The target was subtilisin inhibitor-like protein 7 from Streptomyces ambofaciens.

Target sequence: SLHAPSALVLTVGHGESAATAVPLRAVTLTCAPTASGTHPATVSACAELRGAGGDFDALAADAGVMCTREYAPVVVTVDGVWQGRRLSYERTFANECVKNAGSSSVFTF

Starting nanobody, numbered sequentially along the chain: QLQLVESGGGLVQAGGSMRLSCAASGTFVIIEMGWHRQAPGKQRELVARITEFGPHIDDSVKGRFTISRDNTKNTVYLQMNSLKVEDTAVYYCAAFGYEPSRPHDVKLYWGQGTQVTVSS

In silico complex, binder last:
Amino acid sequence: SLHAPSALVLTVGHGESAATAVPLRAVTLTCAPTASGTHPATVSACAELRGAGGDFDALAADAGVMCTREYAPVVVTVDGVWQGRRLSYERTFANECVKNAGSSSVFTF
Amino acid sequence: QLQLVESGGGLVQAGGSMRLSCAASGTFVIIEMGWHRQAPGKQRELVARITEFGPHIDDSVKGRFTISRDNTKNTVYLQMNSLKVEDTAVYYCAAFGYEPSRPHDVKLYWGQGTQVTVSS
Repeated sequence: SLHAPSALVLTVGHGESAATAVPLRAVTLTCAPTASGTHPATVSACAELRGAGGDFDALAADAGVMCTREYAPVVVTVDGVWQGRRLSYERTFANECVKNAGSSSVFTF
Repeated sequence: QLQLVESGGGLVQAGGSMRLSCAASGTFVIIEMGWHRQAPGKQRELVARITEFGPHIDDSVKGRFTISRDNTKNTVYLQMNSLKVEDTAVYYCAAFGYEPSRPHDVKLYWGQGTQVTVSS
């Protein structure tokens, strides 16, 4: 079937909220018609998002990862379109390890 | 190397309006541009950002500020309305971009900042 556009810009920064974070990195991720962009793992990230129906809170954490308890918060933002609808998302993690463990691929950039 | 040049700052009375501009130059693909501000004694904070998919405005200024982008000129604008004394700060343009030959090397660039002073 035809799919509406799915294309996102994801950022990460140091801080407790997008408002106060020091921006660090950004990537693009396009999932329709094909996986592309500057995200390091576009194919797997797109598959993961499709499996979660575009719901970033439904991404499965990587249960096998052990992280330190260091508090060095990072915030991820996502802006773009998913299946033709505008999307804006923000999530704060306790540290970089917890961010990378928050999904299989999507948050690892 | 991407260069960001801000303009439009200055002195304005509370309740007034001001428009900031930031022009990006260089051979770059720009994936996000935005504005941050830093008031004396405070942390730099996000004001607004914009991608090709639309703007995001921080809640602290939502309804008063808007951000827009002219892709033909690689220029971002911050329209500031209903200004308050607490909006007094140095406003910095920021951009994430990459050189076309190195698409996985996305870098963050900052302008030098422009002072906005809101008097009562």

All structures and binding outcomes here were computational predictions, and none was measured.

## Candidate 1: T51I

The swap T51I altered a CDR2 threonine that rested against the target's V9. This candidate was inferior by the score to the starting nanobody, which remained the parent sequence. It could not be placed reliably on the target, so any cost from the extra bulk or the lost hydroxyl remained conjecture.

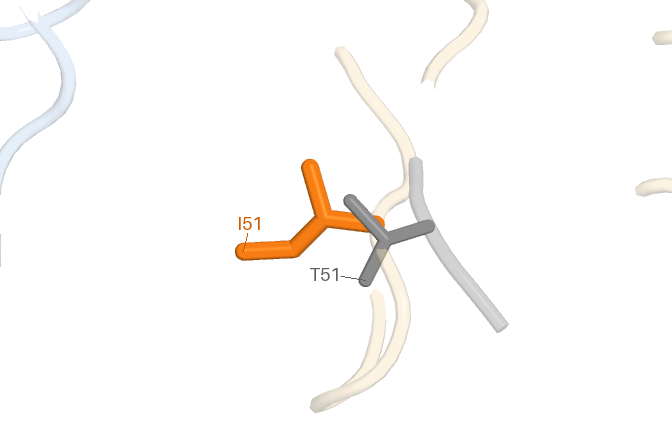
T51I with the old binder overlaid on the new pose, old side chain gray and new orange; target residues, otherwise blue, were too distant to draw. Throughout, dashed lines are the polar contacts of just the one model drawn; the text goes by what most predictions agree on, which may be fewer bonds.

## Candidate 2: H56F

In CDR2, H56F put phenylalanine in place of a histidine that grazed the target's D79, R86 and S88. A weaker binder was expected, and the swap was dropped. No dependable model of the complex emerged, leaving no contacts to explain the decline.

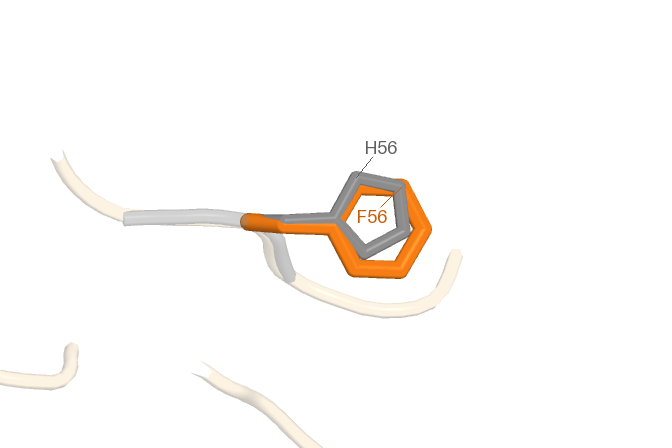
H56F with the old binder overlaid on the new pose and no target residue near enough to draw.

## Candidate 3: D58Y

D58Y replaced a CDR2 aspartate that only brushed the target's A19. The candidate was far superior by the score and became the parent sequence.

The tyrosine lay against A18 and A19 in a target loop. The binder's T51 also gained a hydrogen bond to target D79, while its R49 lost a salt bridge to that aspartate and contact with target T77. Covering the nonpolar alanines with a ring may have helped, at least in this sequence background.

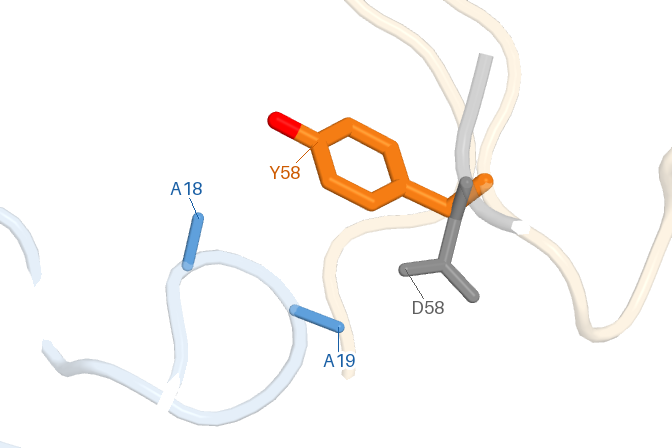
D58Y beside the target's A18 and A19.

## Candidate 4: F53Y and H104G

F53Y in CDR2 came together with H104G in CDR3. The phenylalanine had contacted target A7, L8, V9, D79, G80, V81 and R86, while the histidine leaned on target T38 and hydrogen-bonded to its backbone. The pair proved inferior by the score and was discarded.

The tyrosine kept a backbone hydrogen bond to target R86, but its packing shrank to A7, G80 and V81, and the glycine scarcely reached T38. A hydroxyl on a largely nonpolar patch or the missing histidine side chain could have been responsible.

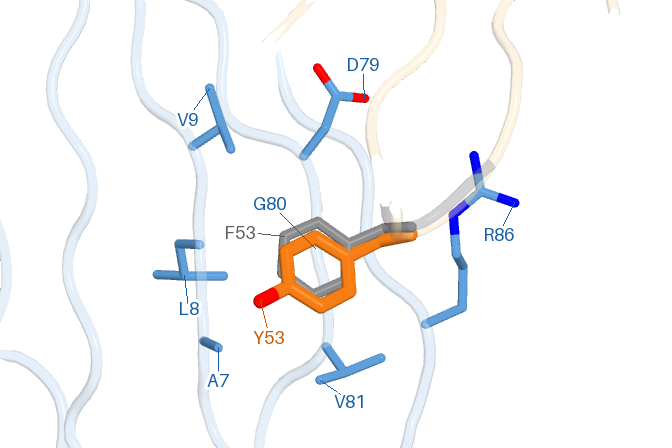
F53Y among the target's A7, L8, V9, D79, G80, V81 and R86.

## Candidate 5: E32L and H56F

E32L in CDR1 was combined with H56F. The glutamate had made only glancing contact with target V9 and T11, as had the histidine with target S88. This candidate was expected to be a stronger binder, and both swaps entered the parent sequence.

The leucine settled against target V9 and the phenylalanine against S88. Binder R49 regained its salt bridge to target D79 and hydrogen-bonded to S88, while binder T51 lost its hydrogen bond. Leucine plausibly suited the valine and removed a negative charge near the target's aspartate, though this candidate could not separate the swaps.

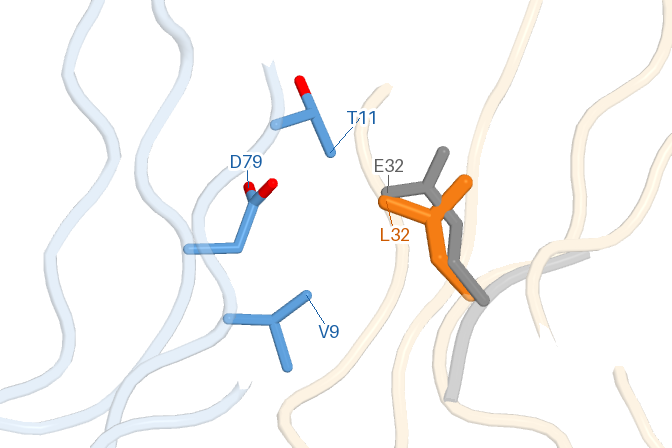
E32L with the target's V9, T11 and D79.

## Candidate 6: V106I

V106I enlarged a CDR3 valine that sat against the target's A26 and T38. By the score it was slightly superior, and it was carried forward.

Isoleucine touched the same residues, perhaps filling the space a little better. Small shifts elsewhere blurred that explanation: binder F96 reached target T11 and binder T51 met target D79, but binder R49 lost its bond to target S88.

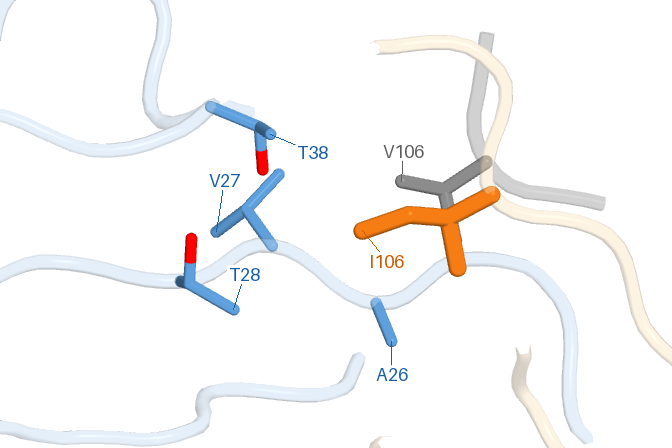
V106I near the target's A26, V27, T28 and T38.

## Candidate 7: Y58V

Y58V removed the ring that covered the target's A18 and A19. Predicted binding was essentially unchanged, and the parent sequence stood. Valine hardly reached A19, which suggested that covering this target loop was dispensable in the current background.

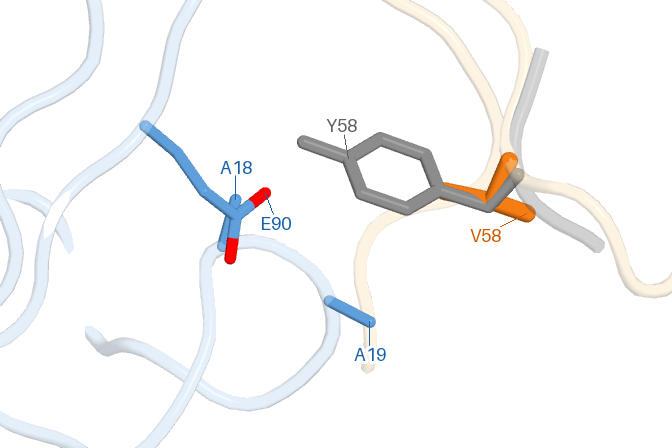
Y58V with the target's A18, A19 and E90.

## Candidate 8: F96I

In CDR3, F96I replaced a phenylalanine that spanned target T11, P23, L24, R25 and A26. A much weaker binder was expected, so phenylalanine stayed.

Isoleucine retained only target P23 and A26, and the backbone hydrogen bonds from binder F53 and P55 to target R86 disappeared. The shorter, branched side chain probably could not cover the strand surface as the flat ring had.

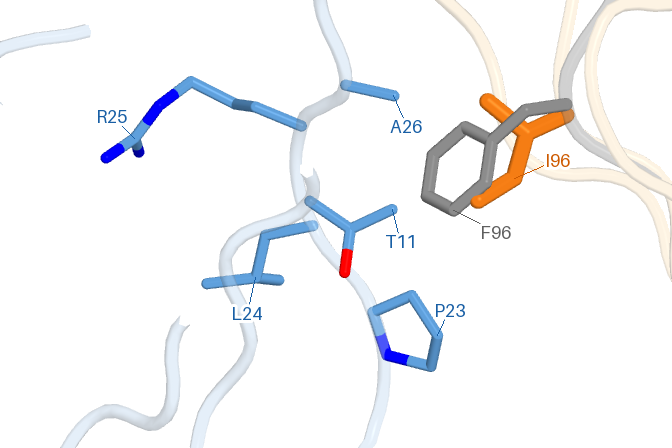
F96I against the target's T11 and P23 through A26.

## Candidate 9: Y58W

Y58W introduced a larger ring where tyrosine met target A18 and A19. The candidate was about level with the parent sequence by the score and was not adopted.

Tryptophan covered the same alanines, apparently gaining nothing from its size. Binder R49 traded its salt bridge with target D79 for a hydrogen bond to T77, suggesting that this polar region allowed alternative arrangements.

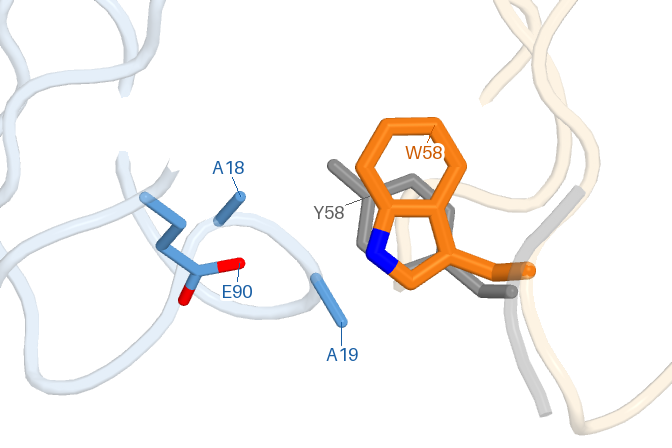
Y58W beside the target's A18, A19 and E90.

## Candidate 10: F56H

F56H restored the original histidine where phenylalanine leaned on the target's S88. Expected binding hardly moved, and the parent sequence kept F56.

Histidine hydrogen-bonded to that serine, so either polar or nonpolar contact seemed acceptable in this background. The reversal also pointed to E32L as the likelier source of the gain in candidate 5.

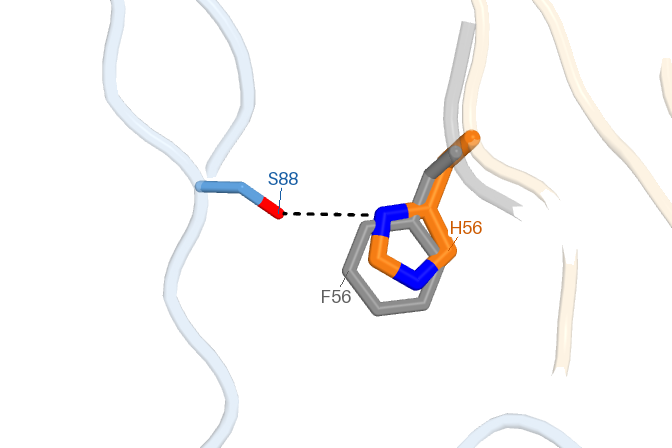
F56H next to the target's S88.

## Candidate 11: F96M

F96M put a flexible side chain in place of the ring lying across target T11 and P23 through A26. It was far inferior by the score and was rejected.

Methionine reached target P23, R25 and A26 but missed T11 and L24, and binder P55 lost its backbone bond to target R86. Isoleucine had shared those losses, implying that hydrophobicity without the ring's shape was insufficient.

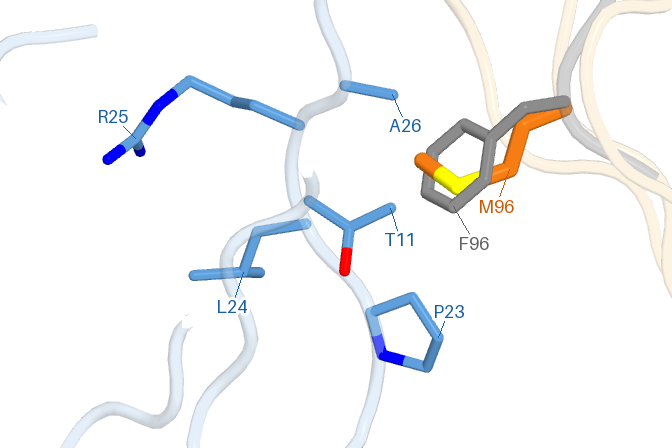
F96M against the target's T11 and P23 through A26.

## Candidate 12: H104Y

H104Y exchanged the CDR3 histidine resting on target T38 for tyrosine. The result was neither clearly superior nor inferior by the score, so histidine remained. Tyrosine rested on the same threonine, and either ring seemed able to supply that contact.

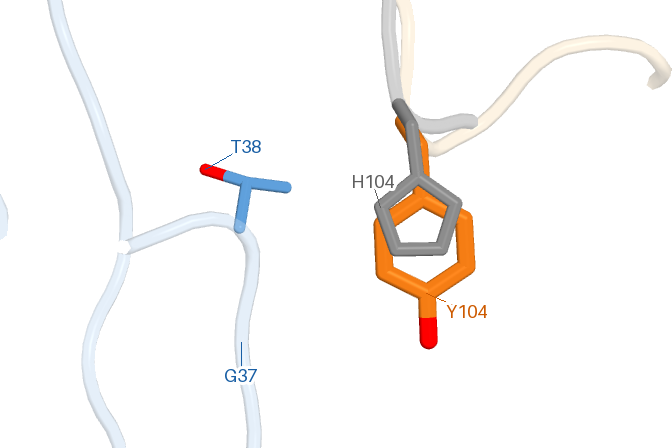
H104Y by the target's G37 and T38.

## Candidate 13: Y58D and K107T

Y58D returned aspartate to the position facing target A18 and A19, while K107T altered a CDR3 lysine with no consistent target partner. Binding was expected to be about as strong as before, and neither swap was kept.

Aspartate merely skimmed target A19, and threonine found no lasting contact. Unless K107T compensated, tyrosine's large early advantage had faded as the parent sequence changed. The contacts did not show why.

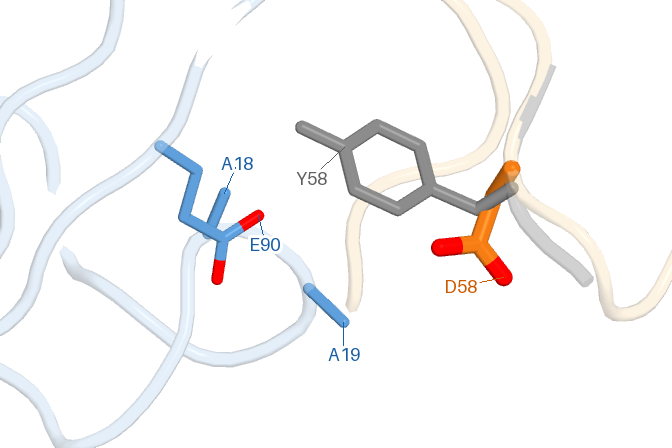
Y58D with the target's A18, A19 and E90.

## Candidate 14: R49Y and Y58V

R49Y and Y58V were paired in CDR2. The arginine had lain against target T77 and D79, forming a salt bridge with the latter, and the tyrosine had covered target A18 and A19. The candidate was expected to be a weaker binder and was set aside.

Binder Y49 touched target D79 without pairing charges, and binder V58 touched target A19. Because Y58V alone had been neutral, R49Y was the likelier cause. Candidate 9 had tolerated losing the salt bridge, so arginine's reach to target T77 may also have mattered.

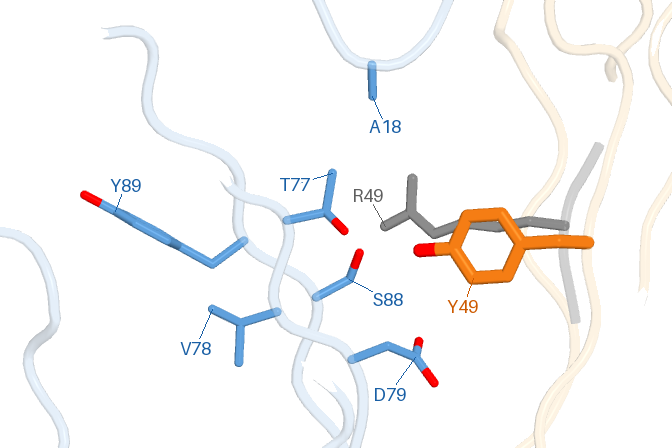
R49Y among the target's A18, T77, V78, D79, S88 and Y89.

## Candidate 15: Y58E

Y58E placed glutamate where tyrosine lay on the target's A18 and A19. The score barely distinguished it from the parent sequence, which was retained. Glutamate kept contact with target A19, further evidence that this position had come to tolerate varied chemistry, including negative charge.

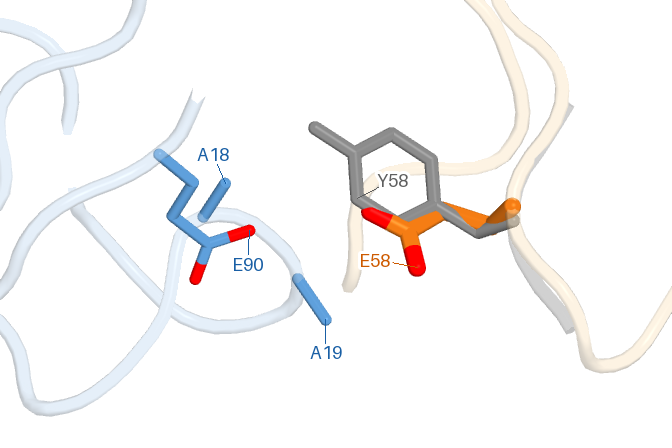
Y58E near the target's A18, A19 and E90.

## Candidate 16: F53D

F53D substituted aspartate for the CDR2 ring seated on target A7, G80 and V81. The prediction was a far weaker binder, and the swap went no further.

Aspartate preserved contact with target G80 and V81 and the backbone bond to R86, but lost A7. Binder R49 and T51 also lost packing against target D79. A small, charged group was probably a poor match for this nonpolar patch, particularly with an acidic target residue nearby.

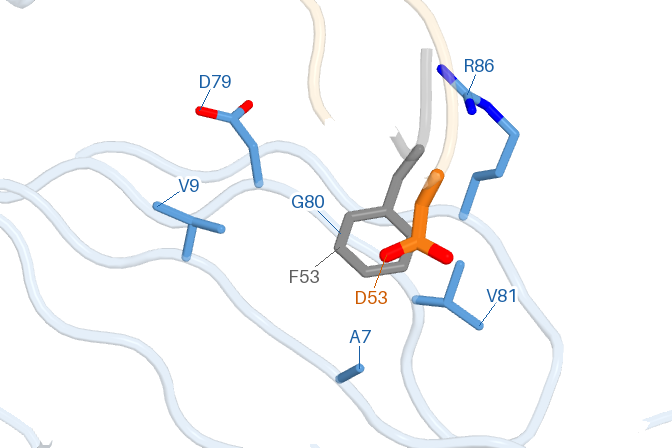
F53D among the target's A7, V9, D79, G80, V81 and R86.

## Candidate 17: Y58D and G97A

Y58D removed the ring from target A18 and A19, and G97A added a methyl group at a CDR3 position that did not regularly touch the target. The candidate was comparable by the score, leaving the parent sequence unchanged.

Aspartate only brushed target A19, and the new alanine gained no persistent partner. As in candidate 13, the tyrosine appeared to be expendable.

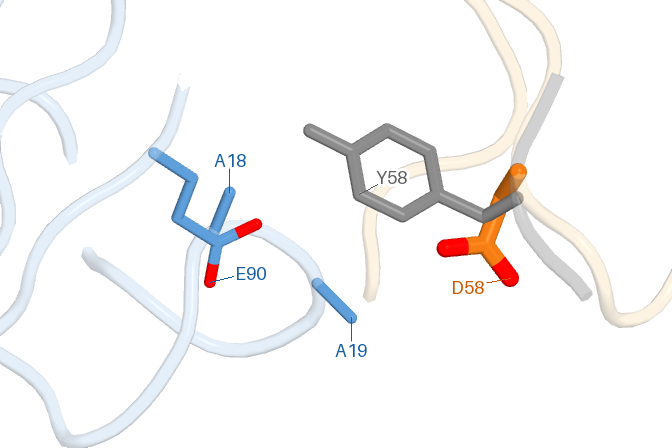
Y58D beside the target's A18, A19 and E90.

## Candidate 18: T51R

T51R brought a long, positive side chain to where threonine nestled against target V9 and D79. It was far inferior by the score and was not retained.

No trustworthy placement on the target was obtained, despite the chance to pair with the aspartate. Since isoleucine had also fared poorly, limited room was a plausible explanation, though no contacts could confirm it.

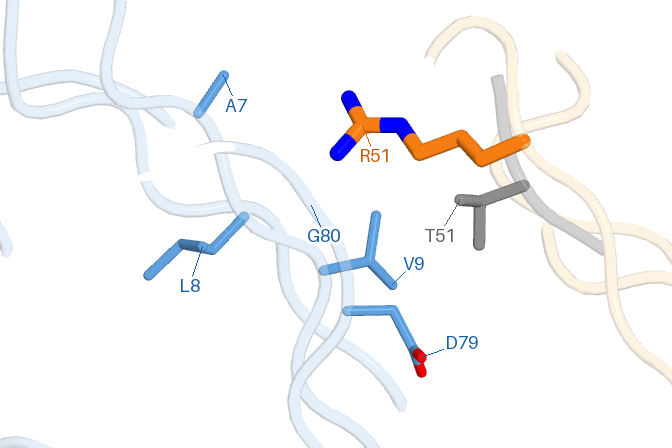
T51R with the target's A7, L8, V9, D79 and G80.

## The final design and what the predictions favored

Candidate 6 was the best overall, carrying E32L, H56F, D58Y and V106I. Its interface was confidently modelled, and it was expected to be a much stronger binder than the starting nanobody.

Final sequence: QLQLVESGGGLVQAGGSMRLSCAASGTFVIILMGWHRQAPGKQRELVARITEFGPFIYDSVKGRFTISRDNTKNTVYLQMNSLKVEDTAVYYCAAFGYEPSRPHDIKLYWGQGTQVTVSS

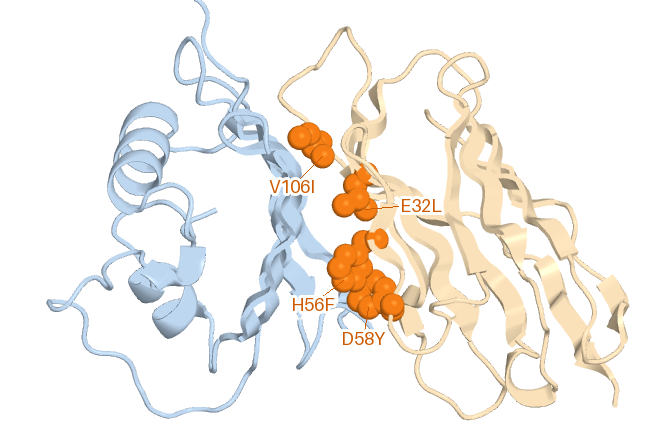
The final complex, with the target pale blue, the binder pale orange and side chains that differ from the start as orange spheres.

Above all, the predictions favored phenylalanine at binder positions 96 and 53, the first across target T11 and P23 through A26, the second on target A7, G80 and V81. Around target V9, T77 and D79, they favored a compact threonine at binder position 51 and, less directly, arginine at 49 and a nonpolar leucine at 32. Isoleucine at binder position 106 offered a slight edge against target A26 and T38. Backbone hydrogen bonds to target R86 and A19, and binder L108 and W110 against target P23, also featured in the model but were not tested separately.

Other binder positions allowed more freedom. Position 104 accepted histidine or tyrosine. Tyrosine at 58 helped greatly early on and phenylalanine at 56 initially hurt, yet both were replaceable in the final background, so such effects deserved rechecking whenever the parent sequence changed.

The binder swaps to avoid, by these predictions, were nonaromatic residues at 96, aspartate at 53, bulkier side chains at 51, F53Y combined with H104G, and probably tyrosine at 49.